Side-chain swaps in an antibody Fv against a Nocardia NTF2 family protein

The target is a nuclear transport factor 2 family protein from Nocardia: MRTISPVLTAWRTGGTDALAATVADSVVFSSPVTDYRGREAALHILATIGEVIEDPTLIEQQKSETTTFSRFVASLGGEELHGILHEERDPTGRLVHITLFLRPFAVLRTAIAAMRTRLERSLPPARPE

The starting Fv, with its heavy chain (HC) and light chain (LC) each numbered sequentially: VH: QVQLQESGPGLVKPSETLSLTCTVSGFKISDYALHWVRQAPGKGLEWLGVIFGRRTTYYNTPFTSRLTISVDTSKNQFSLKLSSVTAADTAVYYCAREKRDAFAHWGQGTLVTVSS VL: EIVLTQSPDFQSVTPKEKVTITCRASQSVDIFLHWYQQKPDQSPKLLIKHISTLESGIPSRFSGSGSGTDFTLTINSLEAEDAATYYCQQALGLRRTFGQGTKLEIK

The two are predicted to dock like this:
């Protein structure tokens, strides 16, 4: 049986190895801010989000054969953060598109600032395309 | 040093409200999901409910009409109130902190007896 | 509600033996299954999280395994200090449930 949500599981356990095995090379991660294309960029951003948010916990989930919507709650600096993960799979079961929706805006703004600080220390080299 | 300590009356009369406080140290109370669990004498563990942040609570289904969990961030405390108690509510009550889904930190527990 | 059923309820055991306790969930809990130890008059103590990850300070004689709905706690060579009640807990979502407990006593 497939894991309930590869992204949510990675965040809850603090490890991304299982997630890395699940994503397609061409995966796109659509954050609340922008899109990250390709396996390396998507995994880096997703792992960094997992360092910023605390105790993301599943509230409810809706599934089809190729998609999963997971509603969750988390904490950031003592504030509640609510999110939805939309995970799309190709016919082989690999993740091809991951979209993260977050609210409320005040907490999202704090999350974006925390992400920026961490990413400035660890961004992979940009590649021209 | 993460610590949690339950306090409150050890004896409550039937039909009254059981009220307990968990005082925490070594962390900010608003940064974590905080839980109440109880254990009737000689019985297993029963999860009661959780509070996230300042206001978001979820209760175990049998307790939704009687249970209130709240937080006072200025005192680094969170509280449990259980109304209309009966002898069936006699138990050791624990507070616990969640991290990575698991309860690695528990209070020592406090016995509350419901008796006339 | 996700129900966890442990087996056995009670076991009298000899030191140095291998002990196996099972936990069965009424529906899949994915990897979100934890084990706790509780000695008389003490708070529960986390032993294992996410099926098989030993908590810091827990002896290596404890191990966990399983997947989905069927899980096992193993004590490879029982020590006298392991006499306790053991609980599984599911943490799939916000609402938690515990198994009914398995009490181990030393013969």

All structures and binding effects here come from computation, not from measurement.

The first mutant has tryptophan in place of HC Tyr32 and leucine in place of HC Asp101. The predicted effect is strongly negative. In the starting design, the tyrosine only grazes target Asp55, while the aspartate lies against target Arg12 and forms a salt bridge with it. The mutant has no reliable bound structure. Leucine cannot pair with a positive charge, which is a plausible cause, but the bulkier tryptophan may share the blame. The starting design remains the incumbent, the best so far and the base for the next mutant.

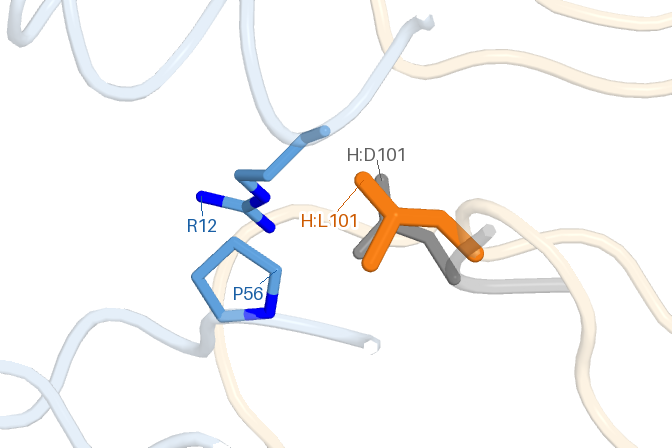
Leucine in place of HC Asp101 near target Arg12 and Pro56, with the old side chain gray, the new one orange and the target residues blue. In every panel, a dashed line is a polar contact in that particular model; the text follows the consensus of the predictions, so the two can differ.

With serine in place of LC His50, the modelled interface deteriorates sharply. The histidine ring rests on target Thr13, and without it the Fv cannot be placed with confidence. Serine is probably too short to cover that patch of helix, and the swap is dropped.

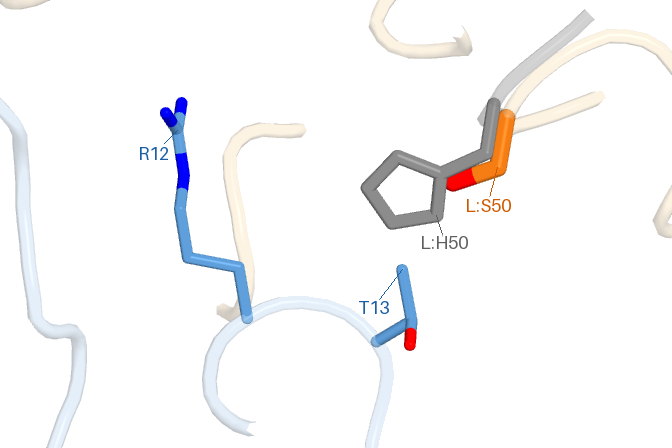
Serine in place of LC His50, with target Arg12 and Thr13.

Asparagine in place of LC Gly93 is predicted to be harmless. Glycine skims target Thr57 and Leu58, whereas asparagine packs against that leucine. Elsewhere, HC Glu98 gains a hydrogen bond to target Thr57 and loses its close approach to the like-charged target Asp55. These attractive-looking changes bring no net benefit, so the glycine stays.

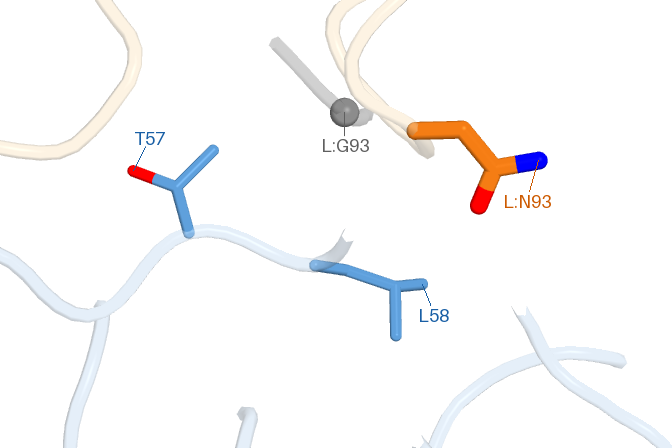
Asparagine in place of LC Gly93, beside target Thr57 and Leu58.

The next mutant puts histidine in place of HC Tyr32, and the modelled interface improves. Histidine only brushes target Glu54 and Asp55, much as tyrosine brushes the latter. The gains come from other residues: the HC Ala33 backbone hydrogen-bonds to target Asp55, and HC Arg100 settles against target Arg12 and Gly14. The smaller ring may let CDR-H1 sit closer to this acidic target loop. This mutant becomes the incumbent.

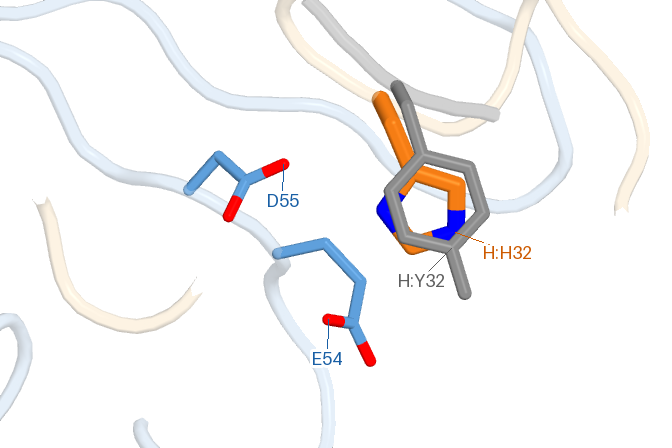
Histidine in place of HC Tyr32, near target Glu54 and Asp55.

Valine in place of HC Lys99, together with isoleucine in place of LC Leu92, has a neutral predicted effect. The lysine's faint contact with target Asp55 disappears. Isoleucine keeps the backbone hydrogen bond to target Arg12 and packs against target Ile4, as leucine does in the starting design, while HC Tyr58 picks up target Ile59. Little seems to be at stake in either swap, though opposing effects could cancel. Neither is carried forward.

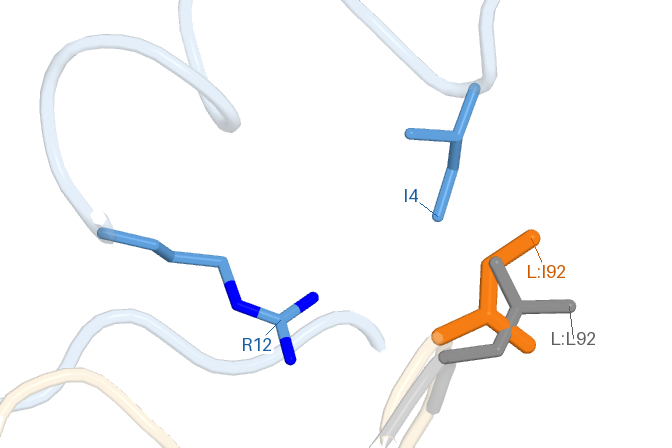
Isoleucine in place of LC Leu92, with target Ile4 and Arg12.

Glutamate in place of HC Thr56 and leucine in place of LC Asp30 are jointly predicted to be very harmful. In the incumbent, the threonine touches and hydrogen-bonds to target Glu80, and the aspartate rests on target Thr3 while hydrogen-bonding to the backbone of target Ile4. No trustworthy pose emerges for the mutant. Glutamate would bring one acid up to another, and a leucine side chain cannot make the aspartate's hydrogen bond, so either could be responsible. The incumbent stands.

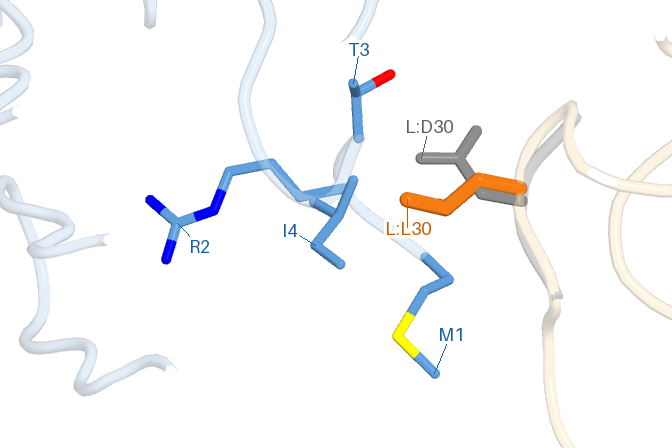
Leucine in place of LC Asp30, laid onto the incumbent's pose beside target Met1, Arg2, Thr3 and Ile4.

For valine in place of LC Gly93, the predicted effect is negative. Glycine lightly touches target Arg12 and Leu58, and valine makes similarly weak contact with target Leu58 and Ile59. LC Leu92 gains packing against target Leu58, but HC Ser30 and HC Asp31 lose their hold on target Gly78, and HC Asp101 no longer packs against target Arg12. Since asparagine is tolerated here, the trouble may be valine's branching next to the backbone, which could strain CDR-L3 and shift the Fv. Glycine is retained.

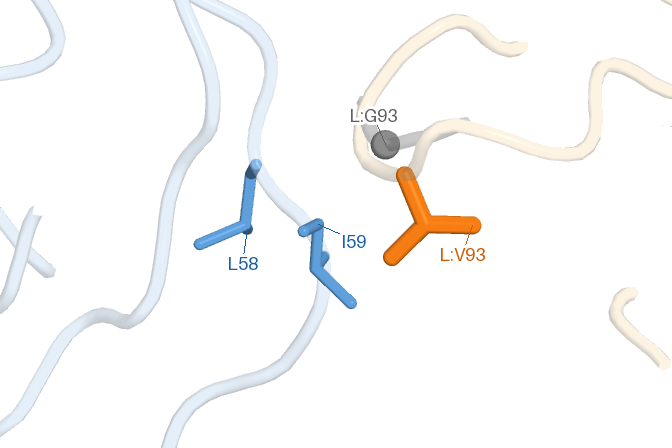
Valine in place of LC Gly93, near target Leu58 and Ile59.

With valine in place of HC Ile29, the modelled interface improves greatly. Neither residue makes lasting contact with the target, so the effect appears indirect. HC His32 now packs against target Glu54, HC Phe52 reaches target Ala74, and the HC Arg54 backbone hydrogen-bonds to target Glu80, although HC Arg100 loses its packing against target Arg12. A slightly smaller side chain within CDR-H1 may help that loop and CDR-H2 settle onto the target. This mutant takes over as the incumbent.

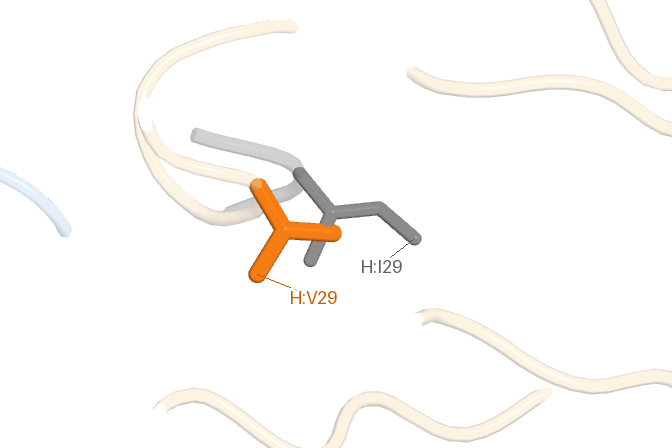
Valine in place of HC Ile29, with no target residue near enough to draw.

Aspartate in place of HC Glu98 is predicted to be harmful. The glutamate, in CDR-H3, lies against target Asp55 despite their shared charge, and the shorter aspartate hardly reaches it. That looks like relief, but HC Ala33 loses its packing and backbone hydrogen bond to target Asp55, and HC His32 trades packing against target Glu54 for a hydrogen bond to target Asp55. New contacts from HC Phe52 to target Ser75 and from the HC Arg55 backbone to target Glu80 do not make up the difference. Glutamate's length may support the fit around the acidic loop, and it stays.

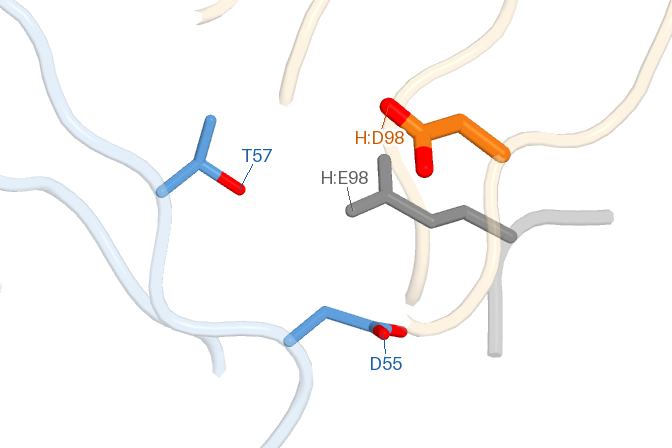
Aspartate in place of HC Glu98, with target Asp55 and Thr57.

Methionine in place of LC Phe32 has a strongly negative predicted effect. The phenylalanine, in CDR-L1, spans target Ile4, Thr9 and Arg12. Methionine keeps the threonine and arginine but misses the isoleucine, and HC His32 stops packing against target Glu54. The contact losses are modest for so large a penalty, which suggests that the ring's flat, rigid surface matters in itself. The swap is discarded.

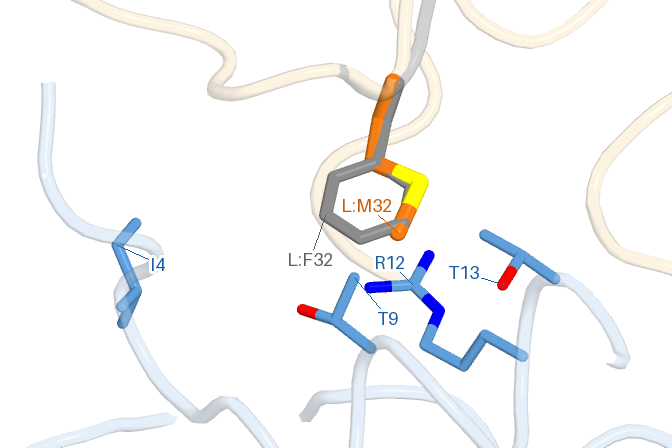
Methionine in place of LC Phe32, among target Ile4, Thr9, Arg12 and Thr13.

Isoleucine in place of LC Leu94 leaves the modelled interface about as good as before. Both residues pack against target Thr57 and Ile59 and make a backbone-to-backbone hydrogen bond with target Leu58. This target strand seems to accept either aliphatic shape, and the incumbent is unchanged.

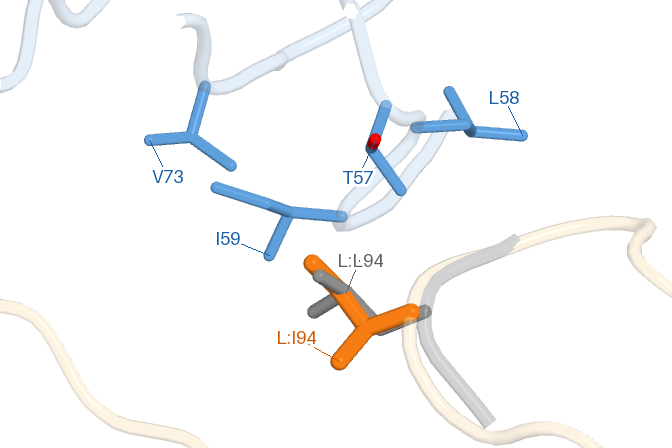
Isoleucine in place of LC Leu94, beside target Thr57, Leu58, Ile59 and Val73.

Another mutant combines asparagine in place of HC Arg54 with tryptophan in place of LC Leu92. The modelled interface deteriorates severely, leaving no dependable pose. In the incumbent, the arginine forms a salt bridge with target Glu79 and a backbone hydrogen bond to target Glu80. The leucine sits against target Ile4, its backbone bonded to target Arg12. The lost charge, crowding by tryptophan or both could explain the result, and neither swap is kept.

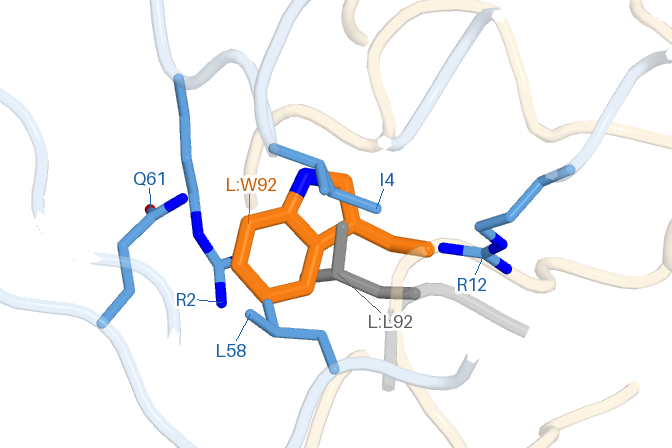
Tryptophan in place of LC Leu92, with target Arg2, Ile4, Arg12, Leu58 and Gln61.

Glycine in place of HC Ser30, paired with valine in place of LC Leu94, is predicted to be helpful. Serine packs against target Gly78, while glycine merely grazes target Ser75, Gly78 and Glu79. Valine preserves leucine's contacts with target Thr57, Leu58 and Ile59. The gains lie in CDR-H2, where the HC Arg55 backbone hydrogen-bonds to target Glu80 and HC Thr56 packs against target His82. Smaller residues may allow a closer fit, but neither swap can be credited alone. Both pass into the new incumbent.

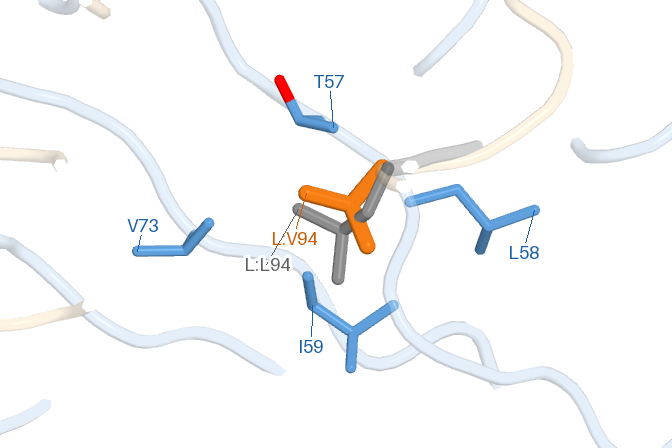
Valine in place of LC Leu94, beside target Thr57, Leu58, Ile59 and Val73.

With glutamine in place of HC Thr56, the predicted effect is neutral. Like threonine, it lies against target Glu80 and His82 and hydrogen-bonds to the histidine. The HC Gly53 backbone gains a hydrogen bond to target Ser75, and HC Tyr58 meets target Val73. Against that, LC Arg96 comes close to the like-charged target Arg12, and LC Val94 loses target Ile59. The changes appear to balance, and threonine stays.

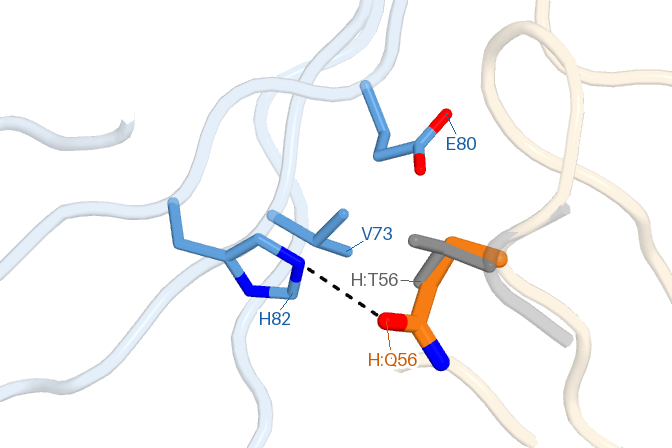
Glutamine in place of HC Thr56, near target Val73, Glu80 and His82.

Valine in place of HC Thr56 is predicted to be harmless. It has nearly threonine's shape and keeps the packing against target Glu80 and His82, but lacks the hydroxyl to bond with the histidine. That hydrogen bond therefore seems dispensable. With nothing gained, the incumbent holds.

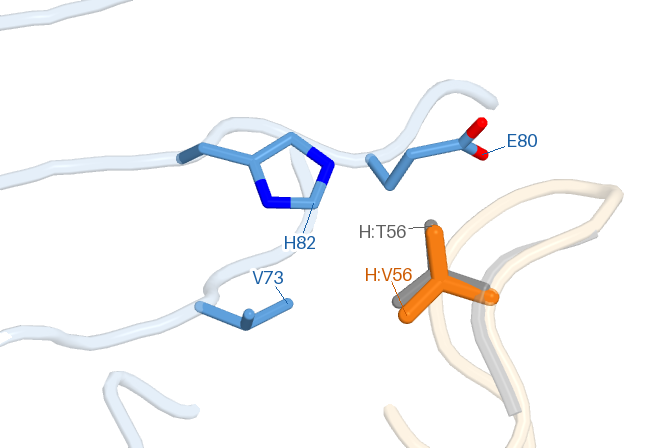
Valine in place of HC Thr56, near target Val73, Glu80 and His82.

Leucine in place of HC Ala104 makes no appreciable difference to the modelled interface. This CDR-H3 position has no persistent target contact with either side chain, so the added bulk apparently has nothing to engage. Alanine is kept.

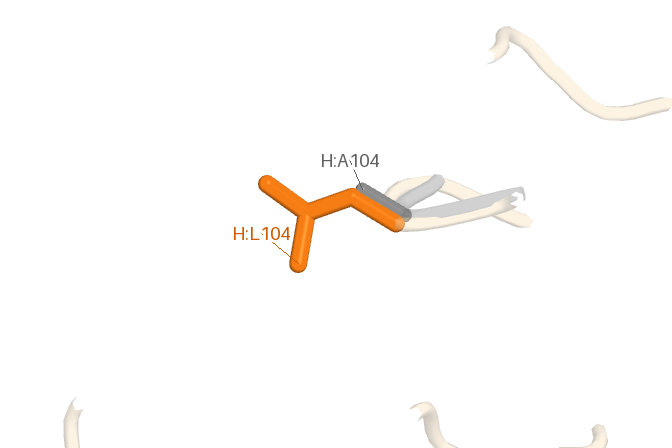
Leucine in place of HC Ala104, with no target residue close enough to show.

With valine in place of LC Phe32, the modelled interface deteriorates. The ring's packing across target Ile4, Thr9 and Arg12 shrinks to a glancing contact with the arginine. As with methionine, hydrophobic character alone seems insufficient, though the contacts do not explain why valine costs less. Phenylalanine remains.

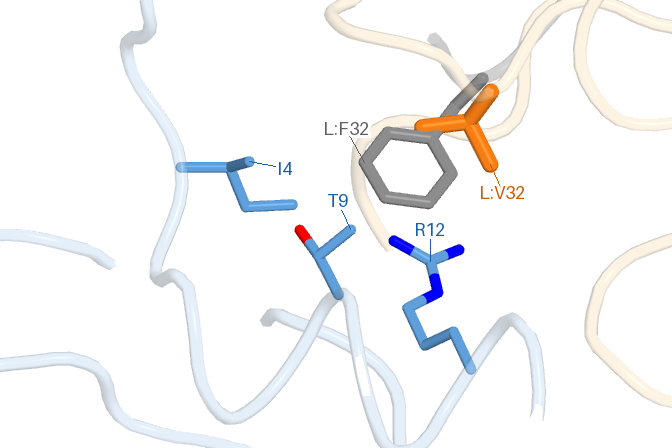
Valine in place of LC Phe32, with target Ile4, Thr9 and Arg12.

The best design overall has valine in place of HC Ile29, glycine in place of HC Ser30, histidine in place of HC Tyr32 and valine in place of LC Leu94. Its interface is modelled with confidence and is predicted to be far better than the starting one.

Its sequence is: VH: QVQLQESGPGLVKPSETLSLTCTVSGFKVGDHALHWVRQAPGKGLEWLGVIFGRRTTYYNTPFTSRLTISVDTSKNQFSLKLSSVTAADTAVYYCAREKRDAFAHWGQGTLVTVSS VL: EIVLTQSPDFQSVTPKEKVTITCRASQSVDIFLHWYQQKPDQSPKLLIKHISTLESGIPSRFSGSGSGTDFTLTINSLEAEDAATYYCQQALGVRRTFGQGTKLEIK

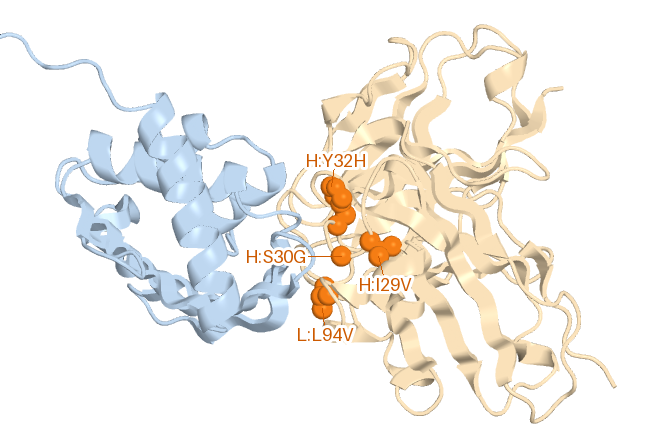
The whole final complex, with the target pale blue, the Fv pale orange and the side chains that differ from the start as orange spheres.

The predictions favor a binder that surrounds target Arg12 and its helix. That means rings at LC Phe32 and LC His50, backbone hydrogen bonds from LC Ala91 and LC Leu92, and probably the acid of HC Asp101. Nearby, LC Asp30 bonds to the backbone of target Ile4, and across the site HC Arg54 pairs with target Glu79. The case for these charged residues is tentative, since each is replaced only alongside another swap.

On the target's strands, the favored models use the aromatic HC Phe52 and HC Tyr58, with an aliphatic residue at LC position 94. HC position 56 accepts threonine, glutamine or valine, all uncharged. Beside target Glu54 and Asp55, the predictions prefer a compact CDR-H1, with HC Val29 and HC His32, and glutamate over aspartate at HC position 98, even with a like charge close by.

They argue against removing the rings at LC positions 32 and 50, and against valine at LC position 93. Less certainly, they disfavor an acid facing target Glu80 and tryptophan at HC position 32 or LC position 92. The predicted gains come from modestly smaller side chains that leave the main contacts intact and seem to let other residues fit more closely.